User: The target is a toxin from Rhodobacterales.

Target sequence: MKELVIAPRADADLIGIYDYTSDTWGLDQADKYLDELHGRISGLVTGATVSRSAEEVGPGLRRALAGQHVVFFREDAETVKVVRVLHQRMDLGR

Starting nanobody sequence: QVQLQESGGGLVQAGGSLRLSCTTSGRTSSMRLLSWFRQAPGEEREFVGAINWPFGSKYYADSVKGRFTISRDNAKNTFYLQMNSLKTEDTAVYYCAAGRRISGPDLPDIYLYWGQGTQVTVSS

Predicted structure:
């Protein structure tokens, strides 16, 4: 089973999403949404989450939808490395 | 609603290792940040390190980076602080803490629950 790795920038993205959601809709909604994101991101390891190429954004990069966000990641034989988690209206390839 | 209990403190010689445990109980499912702090006599409480949930990202104070490691065993409702290459400056009461916020792990004010503390003494 591949290891899930969260890069520092993606960690900061996830923190920002949680804080924003908490401040806007409360901690219970933030908990629910973060768990939704975790389920989709964990699905990249198991193969349950559908992803697409994001080569136009960067070499070897892939993307997948998670709630209202796009998860950008790279994958090799041993790891799935999440590099960014951005709101779908703030996609890196714009 | 959350109880935290530290264990594993004690006396250890400089250069040695020690493992602290923090056992959690109660309504822990919504705790997003679990941390260790320490306090030496006459000093302010100092952040040591934290782990978040569910992604498991870890954060360490510069003074312990590379020497201390946090891990979590969800099946046992326990998280750990492995302390290697201990220095006399590491002597302190160590506290575990839990909070619902995921940001600001080094800020004591975001934590809702604290353990009673366990003494770590590093002799030269």
């Amino acid at each position: 089973m591949k290891e899930l790795v969260i890069a520092p920038r993606a960690d900061a993205d996830l923190i920002g999403i949680y804080d924003y959601t908490s401040d806007t809709w409360g901690l219970d909604q933030a908990d629910k949404y973060l768990d939704e994101l975790h389920g989709r991101i964990s699905g990249l390891v198991t193969g349950a989450t559908v992803s697409r190429s994001a080569e136009e954004v960067g070499p070897g990069l892939r993307r997948a939808l998670a709630g209202q966000h796009v998860v950008f990641f790279r994958e090799d034989a041993e790891t799935v490395k999440v590099v960014r988690v951005l709101h779908q209206r703030m996609d890196l390839g714009r | 609603q959350v109880q935290l209990q530290e264990s594993g403190g004690g006396l250890v010689q400089a250069g040695g290792s020690l493992r602290l445990s923090c056992t959690t109980s109660g309504r822990t499912s919504s705790m997003r940040l679990l941390s260790w702090f320490r306090q030496a006599p006459g000093e302010e409480r100092e952040f040591v390190g934290a782990i978040n949930w569910p992604f498991g990202s870890k954060y360490y104070a510069d003074s312990v980076k590379g020497r201390f490691t946090i891990s979590r065993d969800n099946a046992k409702n326990t998280f750990y602080l492995q302390m290697n290459s201990l220095k006399t400056e590491d002597t302190a009461v160590y506290y575990c803490a839990a909070g619902r916020r995921i940001s600001g792990p080094d800020l004591p004010d975001i934590y809702l629950y604290w353990g009673q503390g366990t003494q770590v003494t590093v002799s030269s």

All structures and binding outcomes here are computer predictions, not measurements. With residues numbered sequentially along each chain, what does G104N in the binder's CDR3 do?

Advisor: Predicted affinity rises. Neither glycine nor asparagine holds a steady contact with the target, so the contacts do not explain the gain. Replacing a flexible glycine may help set the shape of the loop. This mutant becomes the baseline.

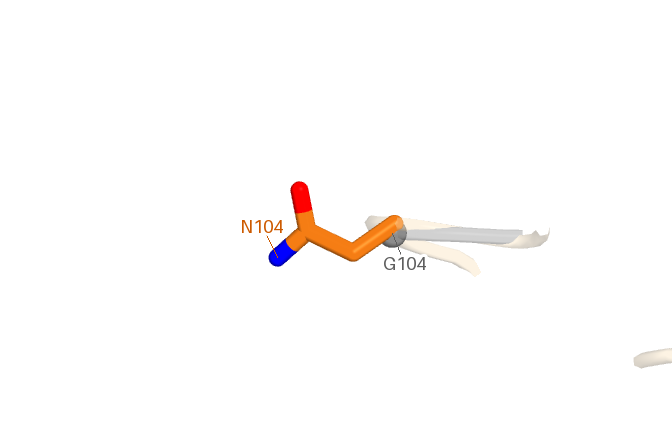
G104N is shown with no target residue near enough to draw; in the close-ups, old side chains are gray, new ones orange and target residues blue. Only one of the repeated predictions is pictured each time, with dashes for its possible hydrogen bonds; the description keeps to bonds found in a majority of the models.

User: What about R32D in CDR1 together with I102L in CDR3?

Advisor: Computed binding goes down sharply, and the baseline stays. Binder R32 forms salt bridges with target D31 and D35 and lies against Y18, D31 and L34, while binder I102 rests on target I15 and Y18. The mutant cannot be placed reliably, so its contacts are unknown. An aspartate facing two target aspartates would probably be repelled, but this pair does not separate that effect from I102L.

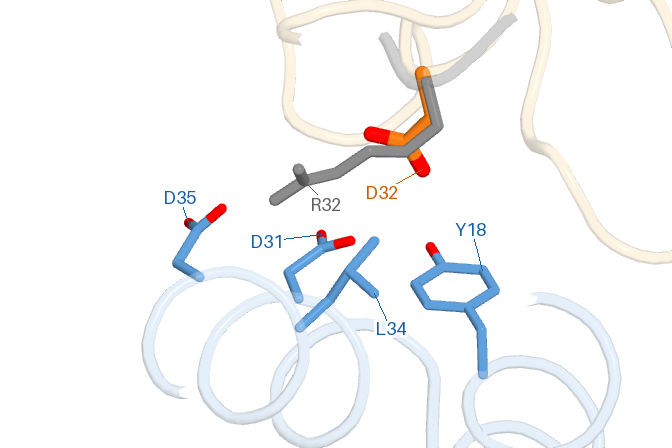
R32D is laid onto the earlier design's pose, beside target Y18, D31, L34 and D35.

User: How does Y59K in CDR2 fare?

Advisor: Predicted affinity is lower, so Y59 is kept. The tyrosine hydrogen-bonds to target D11, whereas the lysine finds no lasting partner. A positive charge might seem suited to an aspartate, but the rigid ring probably positions its hydroxyl in a way that a flexible lysine cannot match.

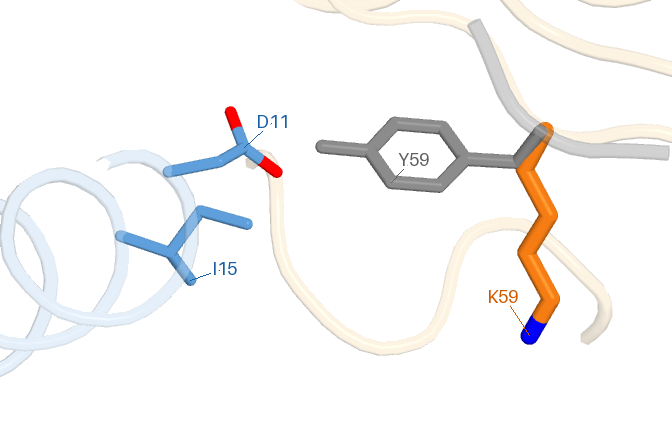
Y59K is shown with target D11 and I15.

User: And R100K in CDR3?

Advisor: Predicted affinity falls steeply. In the baseline, binder R100 forms salt bridges with target D28 and D31, leans on L27 and makes a backbone hydrogen bond to Y18. With lysine, no dependable binding arrangement emerges. Since the charge is unchanged, the loss suggests that arginine's reach and broad hydrogen-bonding group matter here. R100 stays.

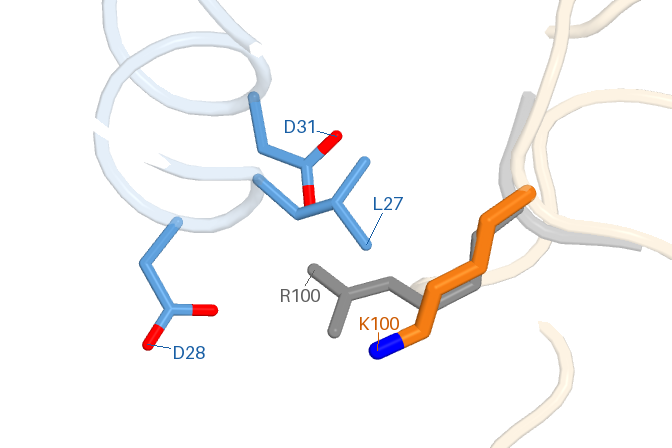
R100K is laid onto the earlier design's pose, near target L27, D28 and D31.

User: What happens with R32S in CDR1 plus F55Y in CDR2?

Advisor: Computed binding goes down a long way, and neither substitution is kept. Binder F55 sits in a largely hydrophobic patch formed by target I6, L14, L34, H38 and I41. The mutant's placement is uncertain, but serine cannot replace R32's salt bridges, and tyrosine would bring a polar hydroxyl into that patch. Either or both could be responsible.

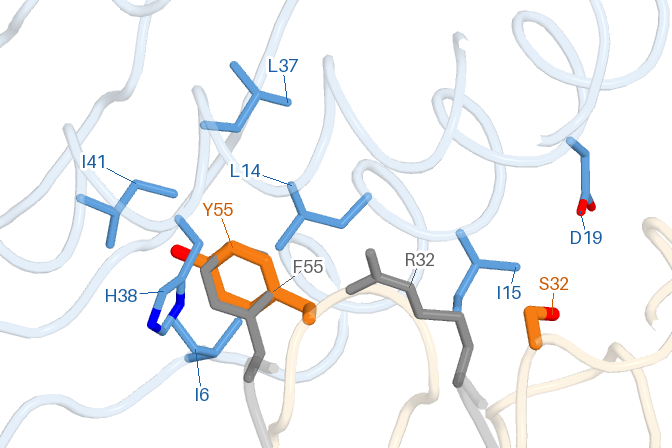
The F55Y and R32S mutant is shown with target I6, L14, I15, D19, L37, H38 and I41.

User: What does S57E in CDR2 do?

Advisor: Predicted affinity is much lower, leaving the baseline as it is. Binder S57 hydrogen-bonds to target D11, and the glutamate mutant has no trustworthy pose to compare. The likely trouble is that a small hydrogen-bond donor gives way to a longer, negative side chain beside a negative target residue.

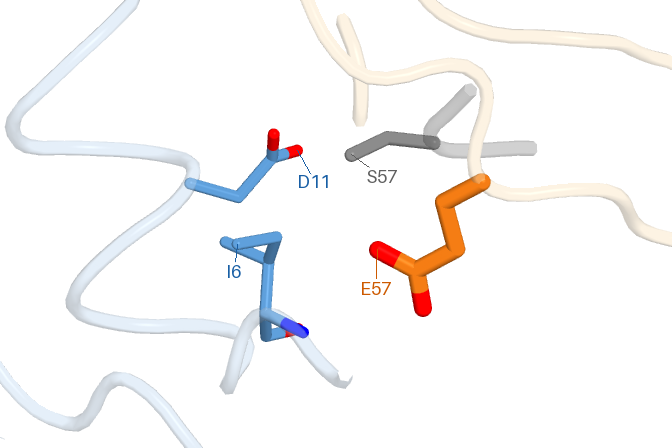
S57E is shown with target I6 and D11.

User: How about R100E in CDR3?

Advisor: There is a large fall in predicted affinity. Binder E100 retains the backbone hydrogen bond to target Y18 but loses the salt bridges to D28 and D31 and the contact with L27. Binder R101 now meets target L27, and binder I102 reaches target L34, without making up the loss. Charge repulsion probably contributes, although the lysine result shows that positive charge alone is not enough. The baseline keeps arginine.

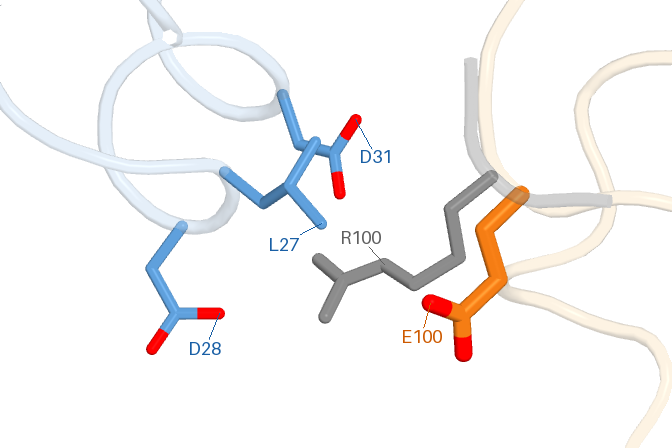
R100E is shown with target L27, D28 and D31.

User: What does F55Y do by itself?

Advisor: Computed binding drops sharply, so F55 remains. Phenylalanine nestles among target I6, L14, L34, H38 and I41, while the tyrosine mutant cannot be positioned with confidence. The only difference is a hydroxyl, which suggests that the patch lacks either room or a hydrogen-bond partner for it. F55Y could thus account for the earlier double mutant's loss, and the effect of R32S alone is unknown.

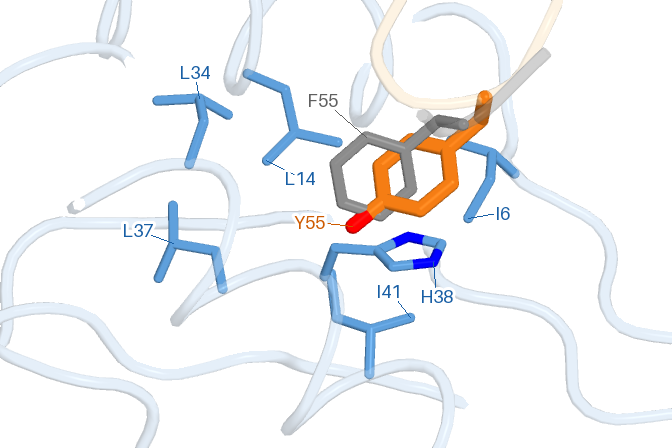
F55Y is shown with target I6, L14, L34, L37, H38 and I41.

User: And S103M in CDR3?

Advisor: Predicted affinity falls far below the baseline's, and serine is retained. Binder S103 hydrogen-bonds to target D19, whereas methionine only lies against it. Covering a carboxylate with a nonpolar side chain while removing its hydrogen bond is probably a poor exchange.

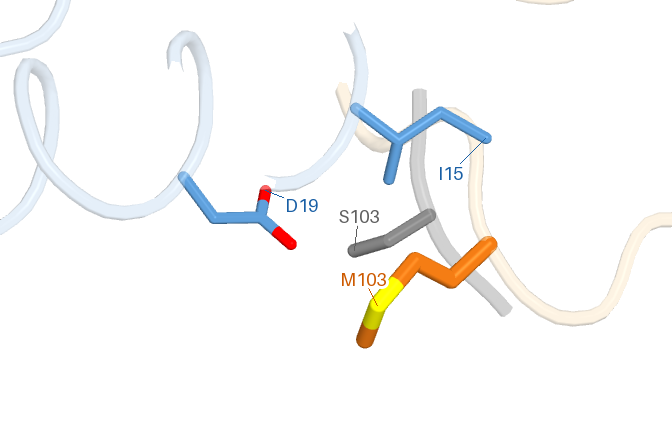
S103M is shown with target I15 and D19.

User: What comes of W53K in CDR2 with I102Y in CDR3?

Advisor: Predicted affinity is higher, and both substitutions join G104N in the baseline. Binder position 53 only grazes target L34, as either tryptophan or lysine. Binder Y102 keeps isoleucine's contacts with target I15 and Y18 and extends to L14 and L34. Fuller coverage of this hydrophobic helical surface is a plausible reason for the gain, but lysine could also suit the acidic surroundings, so neither substitution can take the credit alone.

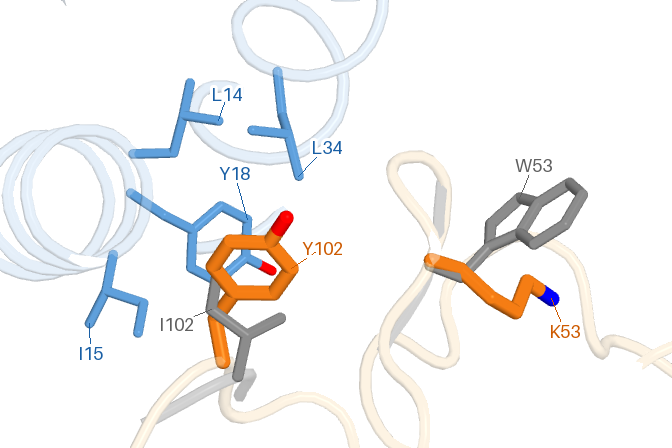
The I102Y and W53K mutant is shown with target L14, I15, Y18 and L34.

User: How does N52Y in CDR2 compare?

Advisor: Computed binding goes down, so N52 stays. The asparagine just brushes target D11. Tyrosine gains a contact with target I15, but binder Y102 loses its hold on target L14 and L34. The added ring may crowd Y102 out of position, costing more than it contributes.

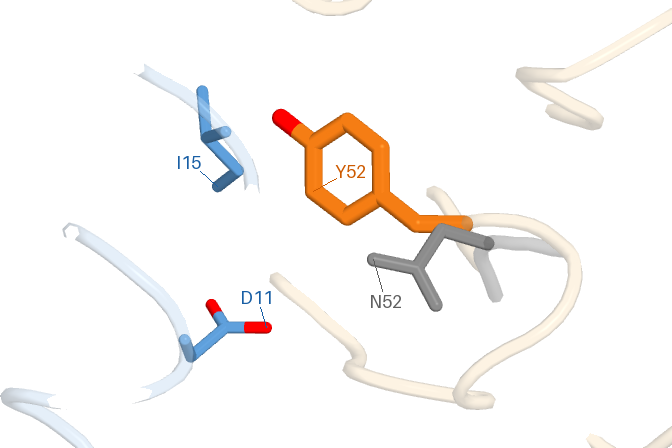
N52Y is shown with target D11 and I15.

User: What about S30R in CDR1?

Advisor: Predicted affinity falls, and the substitution is dropped. Binder S30 has only a glancing contact with target D31, while arginine presses against it and forms a salt bridge. However, binder R32 loses its packing against D31, and binder Y102 loses target L14. The new arginine seems to compete for an aspartate that is already engaged.

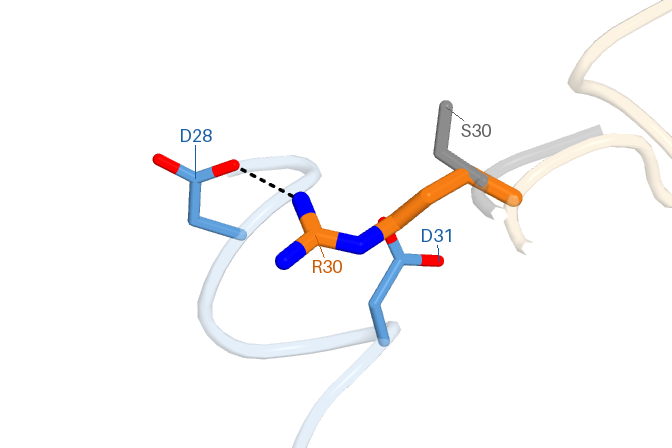
S30R is shown with target D28 and D31.

User: What does I110T in CDR3 do?

Advisor: Predicted affinity is about the same. Neither side chain contacts the target consistently, which fits a position that tolerates this change in size and polarity. The baseline keeps I110.

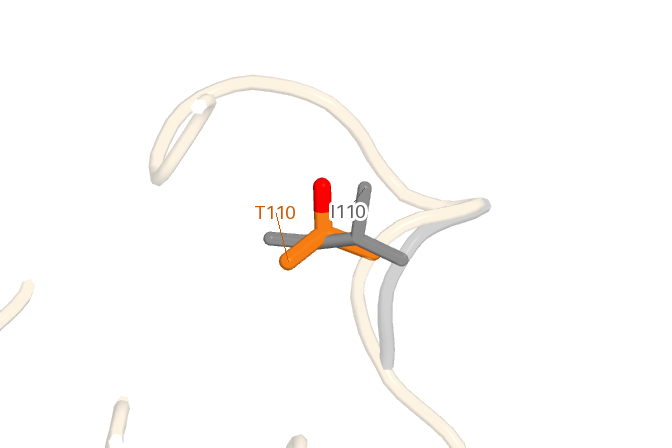
I110T is shown with no target residue close enough to draw.

User: And Y102L in CDR3?

Advisor: Computed binding goes down steeply, so Y102 is kept. Leucine still touches target I15 and Y18 but gives up L14 and L34, returning to the footprint of the original isoleucine. This single substitution supports the idea that tyrosine's larger ring matters because it spans more of the hydrophobic surface. It does not reveal what W53K contributes.

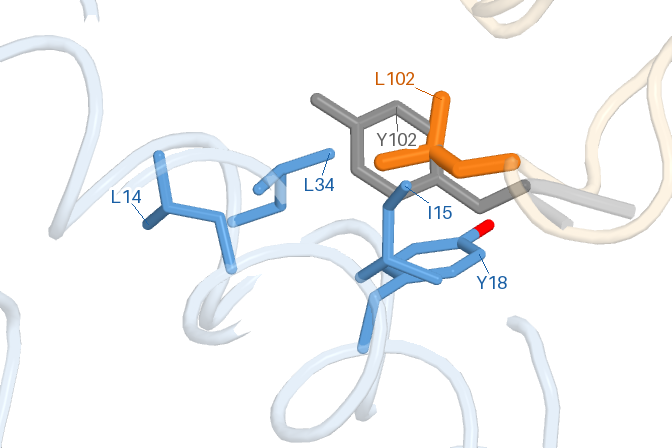
Y102L is shown with target L14, I15, Y18 and L34.

User: How does S57G in CDR2 fare?

Advisor: Predicted affinity is lower, and S57 stays. Glycine loses the hydrogen bond to target D11 and hardly reaches that residue. Binder N52 picks up a hydrogen bond to D11, apparently without fully compensating. Together with S57E, this suggests that the position needs a small hydrogen-bond donor.

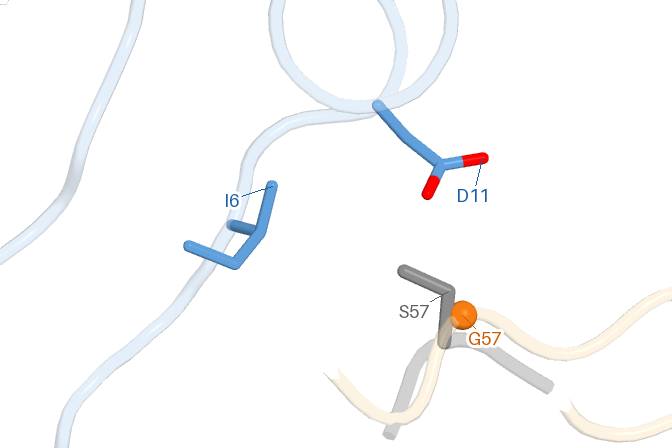
S57G is shown with target I6 and D11.

User: What happens with M31L in CDR1 and L107R in CDR3?

Advisor: Computed binding goes up, and both substitutions enter the baseline. Neither position has a steady target contact before or after. Elsewhere, binder R32 stops resting on target Y18, and binder R100 loses its backbone hydrogen bond to Y18 and its salt bridge with target D28. These changes do not explain the gain. Altered loop shape or extra positive charge near an acidic target might, but the two substitutions are not tested separately.

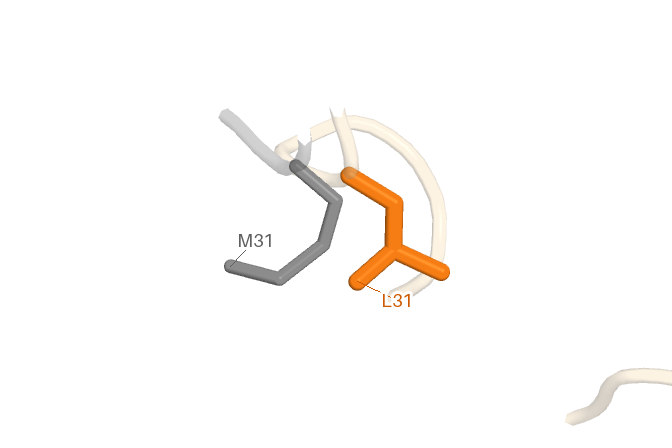
M31L is shown with no target residue near enough to draw.

User: Which design is best overall?

Advisor: It is the one carrying M31L, W53K, I102Y, G104N and L107R. Its predicted affinity is far higher than the starting nanobody's, and its interface is modelled with confidence.

Final sequence: QVQLQESGGGLVQAGGSLRLSCTTSGRTSSLRLLSWFRQAPGEEREFVGAINKPFGSKYYADSVKGRFTISRDNAKNTFYLQMNSLKTEDTAVYYCAAGRRYSNPDRPDIYLYWGQGTQVTVSS

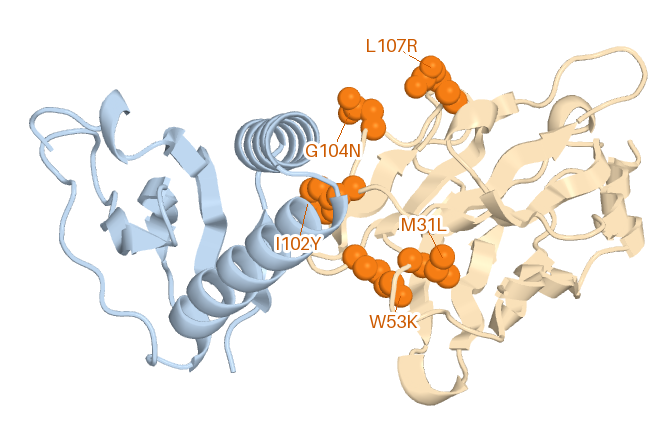
The whole final complex is shown with the target pale blue, the binder pale orange and the side chains that differ from the start as orange spheres.

User: What does this target want from a binder?

Advisor: The predictions favor close packing on a mostly helical hydrophobic surface, with well-placed polar partners for the acidic residues around it. At binder position 55 they favor phenylalanine, without a hydroxyl, against target I6, L14, L34, H38 and I41, with binder P54 alongside on L34 and H38. At binder position 102 they favor tyrosine, whose ring spans target L14, I15, Y18 and L34.

Around that core, binder S57 and Y59 offer hydroxyls to target D11, and binder R32 pairs its positive charge with target D31 and D35. Binder R101 hydrogen-bonds to target S22 and rests on L27, although, like P54, it is never varied. Arginine at binder position 100 and serine at 103 are strongly favored over the replacements tried, even though neither is among the final design's main contacts.

The predictions disfavor acidic side chains facing the target's aspartates, the removal of hydrogen bonds to those aspartates, and larger residues at binder positions 30 and 52 that gain a contact while disturbing others. Even conservative substitutions such as F55Y and R100K can cost much predicted affinity, while loop positions with no steady target contact, such as 104, can still raise it.